Substitutions in a minibinder against a PspA/IM30 family protein

The target is a PspA/IM30 family protein from Desulfovibrionaceae.

Target sequence: MLNFLKHFFVNKAQDAQSGFVKMLVEFDPETASEAEIGELDDALTKLTRQMVDAKKAWEREDQEAREIQKNYDLRLAAAERLQARAEAAPEGEKAQVEASLAGLLAELEKMVPEIDREQREAQEAKAFYDELAEAVKSASERLKTARERLNDAKRRMEAAKVRMDRAQEQEERAKVVAGIKQQAGNLGTAFDAMTQKAQEMEARTEVHAQKAQLLAPPKSEDPYLAQALKEAQGVSTQPQQSLSDRLAALKKK

Starting binder sequence: MSDDFFEEFFDILILLVILLGDVKDDSGIGQIIISFYQELRRVRRRLSSSSSSSSSRRSRRRRRRRRRRALRRLFRAFRRALRRLRRS

Here is the predicted structure of the unmutated complex.
């Protein structure tokens, strides 16, 4: 899907038509397929990778800003030592020491805007990381919701399939009984067959009552049976702790 | 030469539209997406052509910073456009 949309956009670069926008907007996370969720999860992995790279870039920039600050502080300490030496120096040495001090002060003055620039680069790198982290968090929450809704829809569909299969089985058994009755009637002259059929119908009425009782779902749900039915339906049966972990993660937000 | 974010940006853009955009039916989003895709291609070409000129530590640092600033600017502009469409 994402590759198709990318190709479609490149071929239609000059035209943004409402039908085109509707195709993009008509994606519904409440009815998304497993394949669509998988493609979005792959894209989320790409965004997460970019977030991790931005964090590493921020850490690098932060280190560089600290290094230039440390170098400035060291040079400032040296300038203080030169000033003290110039104050105590004999007249012949004083001019030399003061020239060295003046040169060092000029270097320090040039470093100030460089320090400012390095600090701004570190702040910008952090800001980019923060922006990507917010996007990852928001998209992850939305994708988790879409997954939960897909799983819920799958559970409902499997429950309906089980009911339909039971109804079809009951219908097939009724057709077999009707076929036996029709075959007996086609013999046409067997009044003894009609007597047997009346006896069979009396026994069959009892069998239907017993079958309906045996096929009826138990009134009280057996939790182990309910779990096994969910597993047969392909619905997630993750442990209760898994659900508790999900709730705890959501509460932390 | 890293193409990671530029090669992946379109997929990330589609992700953000689908998951984070409760965008009402509006003809503006298609133009916004196409405009950003074109600008992304333009920025990628510009940055790629300059990346082969030097391998010094200072030159590599300068290139990384230019790339980061360009990507952040595009990302922020896109997020801002999405928020505007969501409110309208």
């Amino acid at each position: 899907m994402l590759n198709f949309l990318k190709h479609f956009f490149v071929n239609k670069a000059q035209d943004a038509q409402s039908g085109f926008v509707k195709m993009l907007v008509e994606f519904d996370p409440e009815t998304a397929s497993e394949a669509e969720i998988g493609e979005l999860d792959d894209a989320l992995t790409k965004l997460t990778r970019q977030m991790v790279d931005a964090k590493k870039a921020w850490e690098r920039e932060d280190q560089e800003a600290r290094e230039i600050q440390k170098n400035y502080d060291l040079r400032l300490a040296a300038a203080e030592r030169l000033q003290a030496r110039a104050e105590a120096a004999p007249e012949g040495e004083k001019a030399q020491v003061e020239a060295s001090l003046a040169g060092l002060l000029a270097e320090l003055e040039k470093m100030v805007p460089e320090i400012d620039r390095e600090q701004r680069e570190a702040q910008e790198a952090k800001a980019f990381y923060d922006e990507l982290a917010e996007a990852v968090k928001s998209a992850s929450e939305r994708l988790k919701t879409a997954r939960e809704r897909l799983n819920d829809a799958k559970r409902r569909m499997e429950a309906a399939k089980v009911r339909m299969d039971r109804a079809q089985e009951q219908e097939e058994r009724a057709k077999v009984v009707a076929g036996i009755k029709q075959q007996a009637g086609n013999l046409g002259t067997a009044f003894d067959a009609m007597t047997q059929k009346a006896q069979e119908m009396e026994a069959r009425t009892e069998v239907h009552a017993q079958k309906a009782q045996l096929l009826a779902p138990p009134k009280s749900e057996d939790p182990y049976l309910a779990q096994a039915l969910k597993e047969a339906q392909g619905v997630s049966t993750q442990p209760q702790q898994s659900l508790s972990d999900r709730l705890a993660a959501l509460k932390k937000k | 030469m890293s193409d990671d974010f530029f090669e992946e940006f379109f997929d990330i853009l589609i992700l953000l539209v689908i998951l984070l955009g409760d965008v009402k039916d509006d003809s503006g989003i298609g133009q916004i997406i196409i405009s950003f895709y074109q600008e992304l291609r333009r920025v990628r070409r510009r940055l790629s052509s300059s990346s082969s000129s030097s391998s010094s530590r200072r030159s590599r640092r300068r290139r990384r910073r230019r790339r980061r600033r360009a990507l952040r600017r595009l990302f922020r502009a896109f997020r801002r456009a999405l928020r505007r469409l969501r409110r309208s």

All structures and binding effects here are computed rather than measured, and could be mistaken.

What do Phe10Met and Leu16Gln in binder helix 1, with Arg69Ile in helix 3, do to predicted affinity?

Result: They lower it sharply. Phe10 rests against target Phe9, whereas Met10 only grazes target Lys6. Position 16 makes little contact either way, and Ile69 cannot keep arginine's salt bridge to target Glu121. The binder shifts, and no single substitution can be blamed.

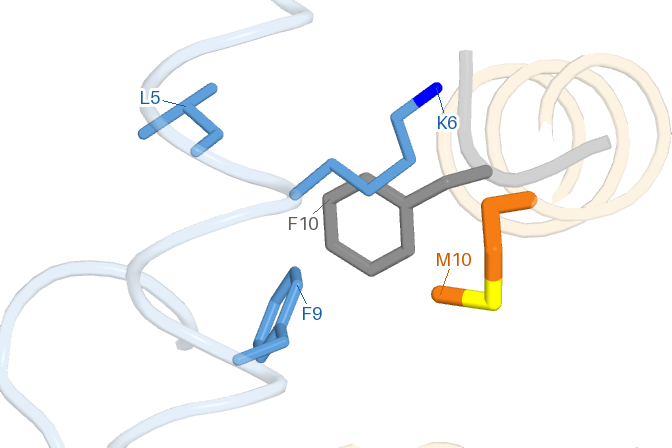
Phe10Met near target Leu5, Lys6 and Phe9, with the old side chain gray, the new one orange and target residues blue. Here and below, any dashes link polar atoms that lie close in one sampled model; the text counts only contacts that most of the models share.

Would the mutant with Asp4Asn and Glu7Ser in helix 1 and Ile34Thr in helix 2 be expected to bind less well than the running best?

Result: Yes, much weaker binding is predicted, and no reliable binding arrangement emerges. None of the original residues touches the target consistently, so direct contacts do not explain the loss.

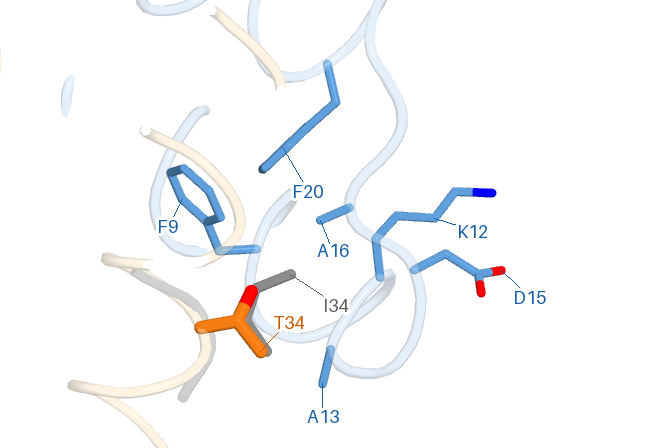
Ile34Thr with target residues including Phe9, Lys12 and Phe20.

Is the predicted effect of Arg79Ala, in helix 3, positive, negative, or null?

Result: Strongly negative. The mutant cannot be placed on the target with confidence. Arg79 only brushes target Glu131 and Glu134, too little contact to account for such a drop.

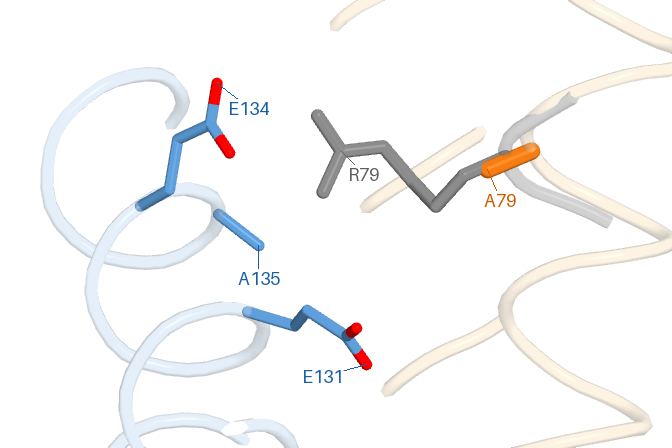
Arg79Ala with target Glu131, Glu134 and Ala135.

What consequence do Ile12Met and Leu20Ser in helix 1, with Arg76His in helix 3, have for modelled binding?

Result: It is predicted to become much weaker, and the binder moves. Met12 keeps target Leu47 but trades Lys46 for Leu132. The small, polar Ser20 loses leucine's contact with target Ser138, and His76 gives up the salt bridge to target Glu131. Any of these could contribute.

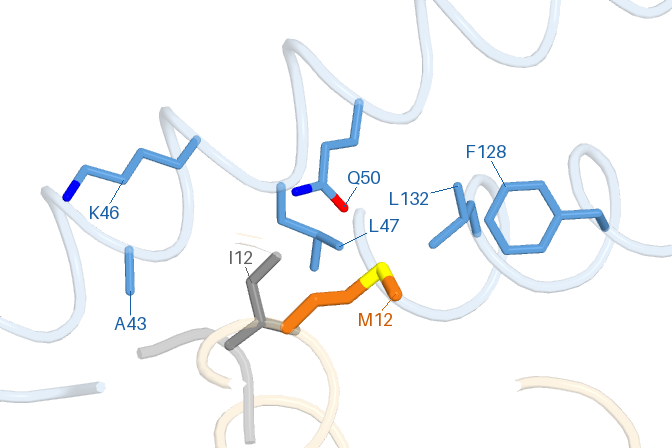
Ile12Met with target residues including Lys46, Leu47 and Leu132.

Is predicted binding lost with Glu8Gln, in helix 1?

Result: Yes, it declines steeply. Gln8 keeps glutamate's hydrogen bond to target Gln50 but no longer lies against target Lys46, and binder Ile12 also loses Lys46. Glutamine is nearly the same shape but neutral, which suggests that negative charge matters beside this lysine.

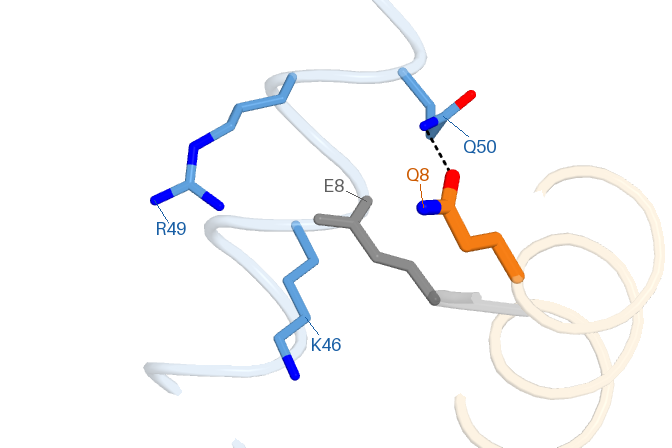
Glu8Gln with target Lys46, Arg49 and Gln50.

What does Arg69Asn, in helix 3, do to predicted affinity?

Result: Nothing meaningful; it holds steady, and the starting design remains the running best. The salt bridge to target Glu121 disappears, and Asn69 merely skims Glu121 and Glu124. Binder Arg72 and Arg79 pick up bridges to target Glu124 and Glu134, so neighboring arginines may compensate.

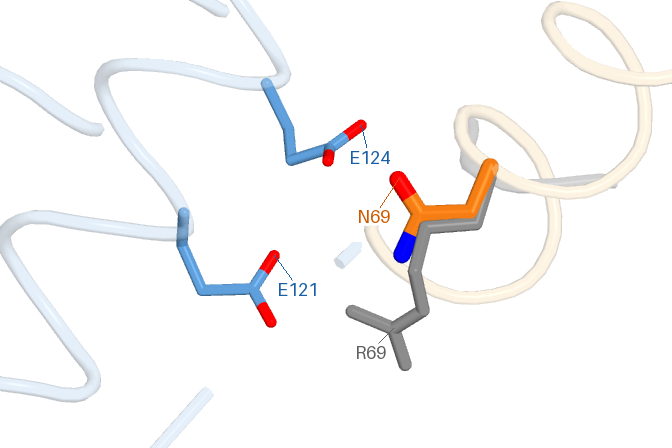
Arg69Asn with target Glu121 and Glu124.

Would the Glu8Asp mutant, in helix 1, be expected to bind less well than the running best?

Result: No; better binding is predicted, and this becomes the running best. Asp8 gives up the hydrogen bond to target Gln50 but forms a salt bridge with target Lys46, while binder Arg72 gains one with target Glu124. The shorter side chain probably positions its charge better for the lysine. This fits Glu8Gln, where keeping the hydrogen bond without the charge is not enough.

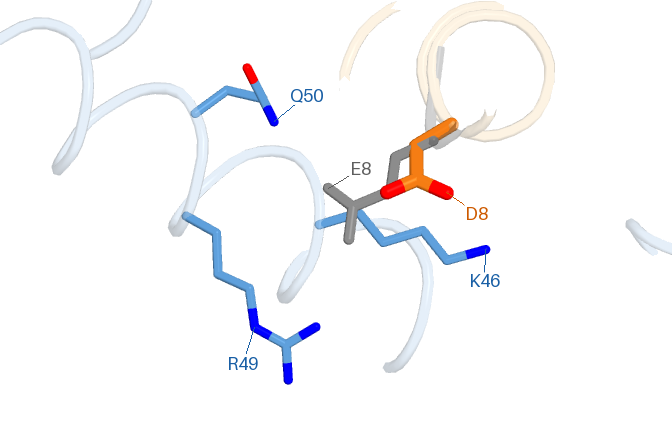
Glu8Asp with target Lys46, Arg49 and Gln50.

Is the predicted effect of Gly30Val, in helix 2, positive, negative, or null?

Result: Null, and the substitution is not kept. Gly30 hardly reaches target Val21, whereas Val30 nestles against target Met1, Phe4 and Leu5. Binder Leu19 meanwhile loses target Leu143. Extra hydrophobic contact at the target's N-terminus seems to bring no net benefit.

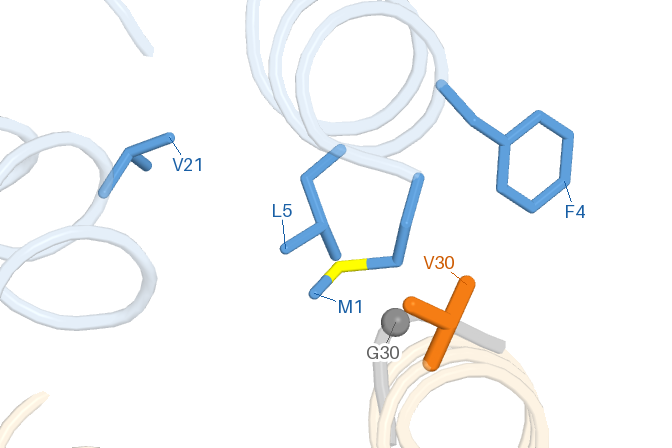
Gly30Val with target Met1, Phe4, Leu5 and Val21.

What consequence does Phe5Gln, in helix 1, have for modelled binding?

Result: Essentially none, so Phe5 stays. Its ring lies against target Gln50, and Gln5 hydrogen-bonds to the same residue. A glutamine partner can offer both a packing surface and a polar amide, which may be why either side chain serves.

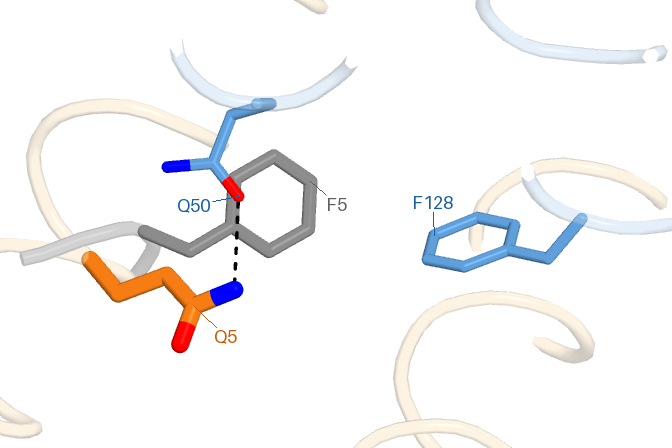
Phe5Gln with target Gln50 and Phe128.

Is predicted binding lost with Arg69Gly, in helix 3?

Result: Yes, it falls a long way. Arg69 bridges to target Glu121 and leans on Glu124; Gly69 holds neither, and the binder shifts. Since asparagine earlier loses the bridge without penalty, charge alone is an unlikely explanation. Glycine's flexibility may instead loosen the helix that presents the other arginines.

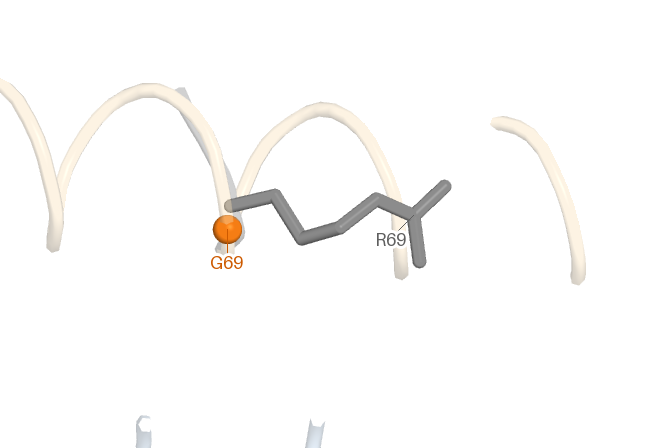
The site of Arg69Gly, with no target residue close enough to be drawn.

What does Leu16Met, in helix 1, do to predicted affinity?

Result: It leaves it about the same, and Leu16 is retained. Leucine only grazes target Leu47 and Ala135, and methionine makes no lasting contact. With so little at stake, one hydrophobic side chain can apparently replace another.

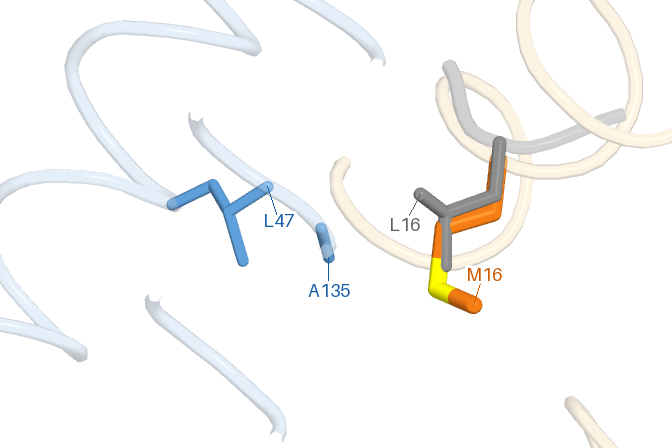
Leu16Met with target Leu47 and Ala135.

Would the mutant with Leu19His in helix 1 and Arg72Gln and Phe75Val in helix 3 be expected to bind less well than the running best?

Result: Yes, far weaker binding is predicted. Leu19 sits against target Ala139, Arg142 and Leu143, with a backbone hydrogen bond to Arg142; the more polar His19 hydrogen-bonds to target Ser138 instead. Gln72 keeps target Phe128 but loses the salt bridges to Glu124 and Glu131, and the smaller Val75 no longer reaches target Leu132. The binder shifts, and the three effects cannot be separated.

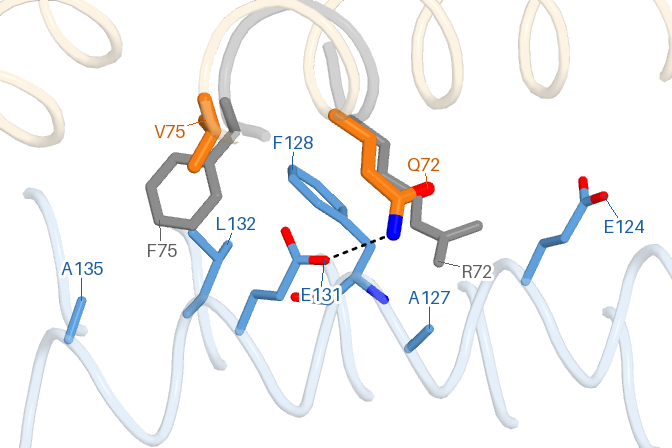
Arg72Gln and Phe75Val with target residues including Glu124, Phe128, Glu131 and Leu132.

Is the combined predicted effect of Leu19His, Ile34Thr and Leu71Glu, in helices 1, 2 and 3 respectively, positive, negative, or null?

Result: Strongly negative, with the binder displaced. His19 retains only a faint contact with target Arg142. Ile34, which in the running best touches target Phe9 and Gln17, loses both as threonine. Glu71 loses leucine's light contact with target Phe128. Each puts a more polar group near hydrophobic target residues, a plausible shared cause.

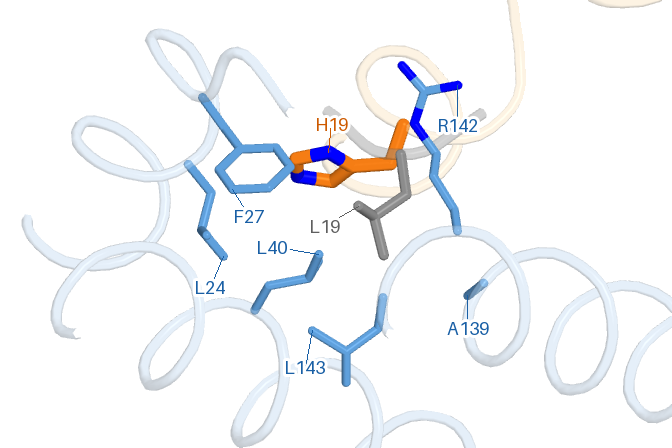
Leu19His with target residues including Leu40, Ala139, Arg142 and Leu143.

What consequence do Phe5Tyr and Leu15Trp in helix 1, with Gln31Glu in helix 2, have for modelled binding?

Result: It is predicted to become far weaker, with no dependable complex. In the running best, Phe5 touches target Gln50, Gln31 skims target Gln17, and Leu15 fits among target Leu40, Ala43, Leu44 and Leu47. Tryptophan may be too bulky for that site, although it is not tested alone.

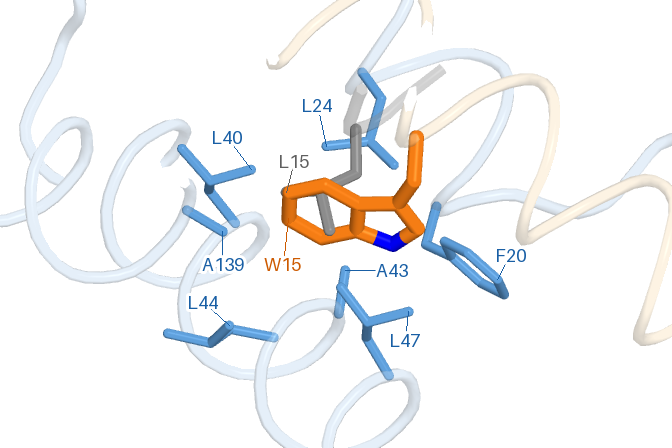
Leu15Trp with target residues including Leu40, Ala43, Leu44 and Leu47.

Is predicted binding lost with Arg79Glu, in helix 3?

Result: No, it is preserved, and the running best is unchanged. Arg79 lightly touches target Glu131, Glu134 and Ala135, while Glu79 has no steady partner. Tolerating a charge reversal suggests that positive charge is not required here, and leaves the earlier Arg79Ala result unexplained.

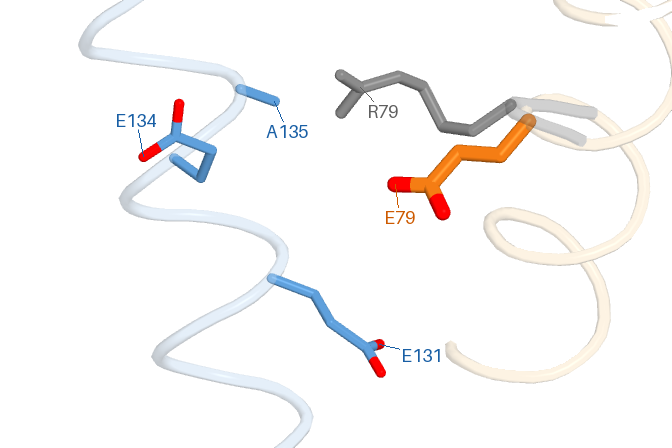
Arg79Glu with target Glu131, Glu134 and Ala135.

What do Ile34Met in helix 2 and Arg72Tyr and Phe75Tyr in helix 3 do to predicted affinity?

Result: They raise it, and the mutant becomes the running best. Met34 keeps target Phe9 but lets go of Gln17. Tyr72 gives up salt bridges to target Glu124 and Glu131, yet covers Ala127, Phe128 and Glu131 and hydrogen-bonds to Glu131. Tyr75 lies against target Phe128 and Leu132, where phenylalanine meets Glu131 and Leu132. Binder Arg69 now bridges to target Glu124. Tyrosine's ring and hydroxyl plausibly suit this partly hydrophobic, partly acidic surface, but the gain belongs to the three substitutions together.

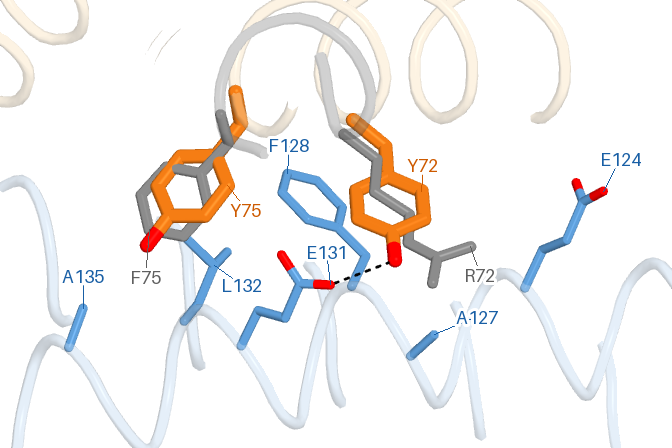
Arg72Tyr and Phe75Tyr with target residues including Ala127, Phe128, Glu131 and Leu132.

Would the mutant with Asp8Thr, Met34Thr and Arg65His, in helices 1, 2 and 3 respectively, be expected to bind less well than the running best?

Result: Yes, much weaker binding is predicted, and no trustworthy placement is found. The substitutions remove the acid paired with target Lys46, the methionine against target Phe9, and the arginine bridging target Glu61, Glu64 and Glu118. Neither threonine nor a mostly neutral histidine is likely to replace those salt bridges, but the individual costs are unknown.

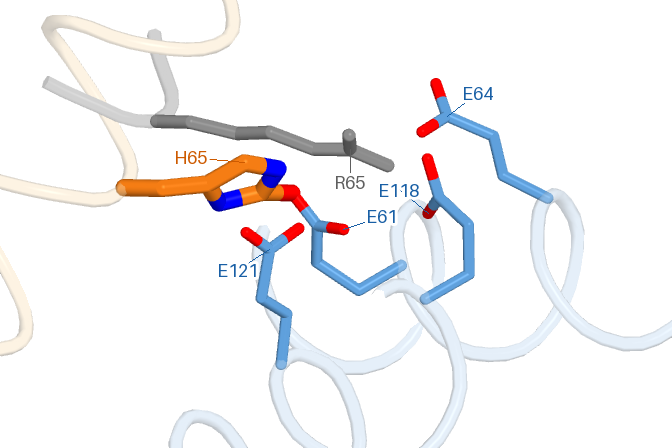
Arg65His with target Glu61, Glu64, Glu118 and Glu121.

The best design overall carries Glu8Asp, Ile34Met, Arg72Tyr and Phe75Tyr. It is predicted to bind better than the starting design, through a confidently modelled interface.

Final binder sequence: MSDDFFEDFFDILILLVILLGDVKDDSGIGQIIMSFYQELRRVRRRLSSSSSSSSSRRSRRRRRRRRRRALYRLYRAFRRALRRLRRS

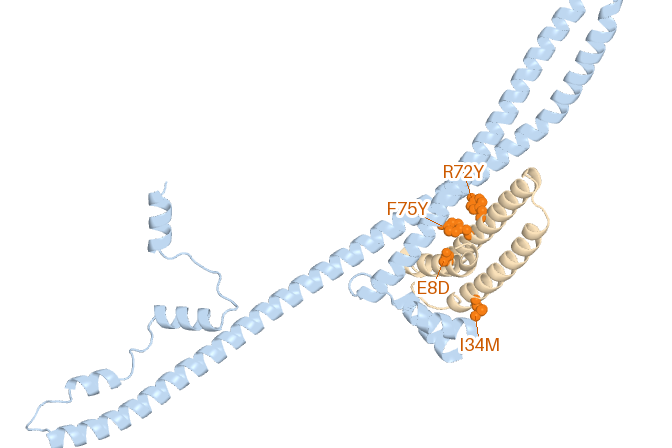
The whole final complex, with the target pale blue, the binder pale orange and side chains that differ from the start as orange spheres.

For this target, the predictions favor a hydrophobic face on binder helix 1. Ile12, Leu15, Ile18 and Leu19 cover a surface that includes target Leu24, Phe27, Leu40, Leu44, Leu47 and Ala139, while Ile33 and Met34 in helix 2 meet target Phe9. Beside target Lys46 they favor acidic residues: Asp11 pairs with it, and aspartate is the best residue tried at binder position 8.

On helix 3, the favored design uses Arg61, Arg65, Arg68 and Arg69 against target Glu61, Glu64, Glu118, Glu121 and Glu124, followed by Leu71, Tyr72 and Tyr75 around target Phe128. Binder positions 5, 16 and 30 tolerate the single substitutions tried, as do asparagine at 69 and glutamate at 79, without predicted gain.

The predictions argue against Glu8Gln, Arg69Gly and, for unclear reasons, Arg79Ala. They also caution against tryptophan at binder position 15, histidine at 19 or 65, and threonine at 34, although these appear only alongside other substitutions.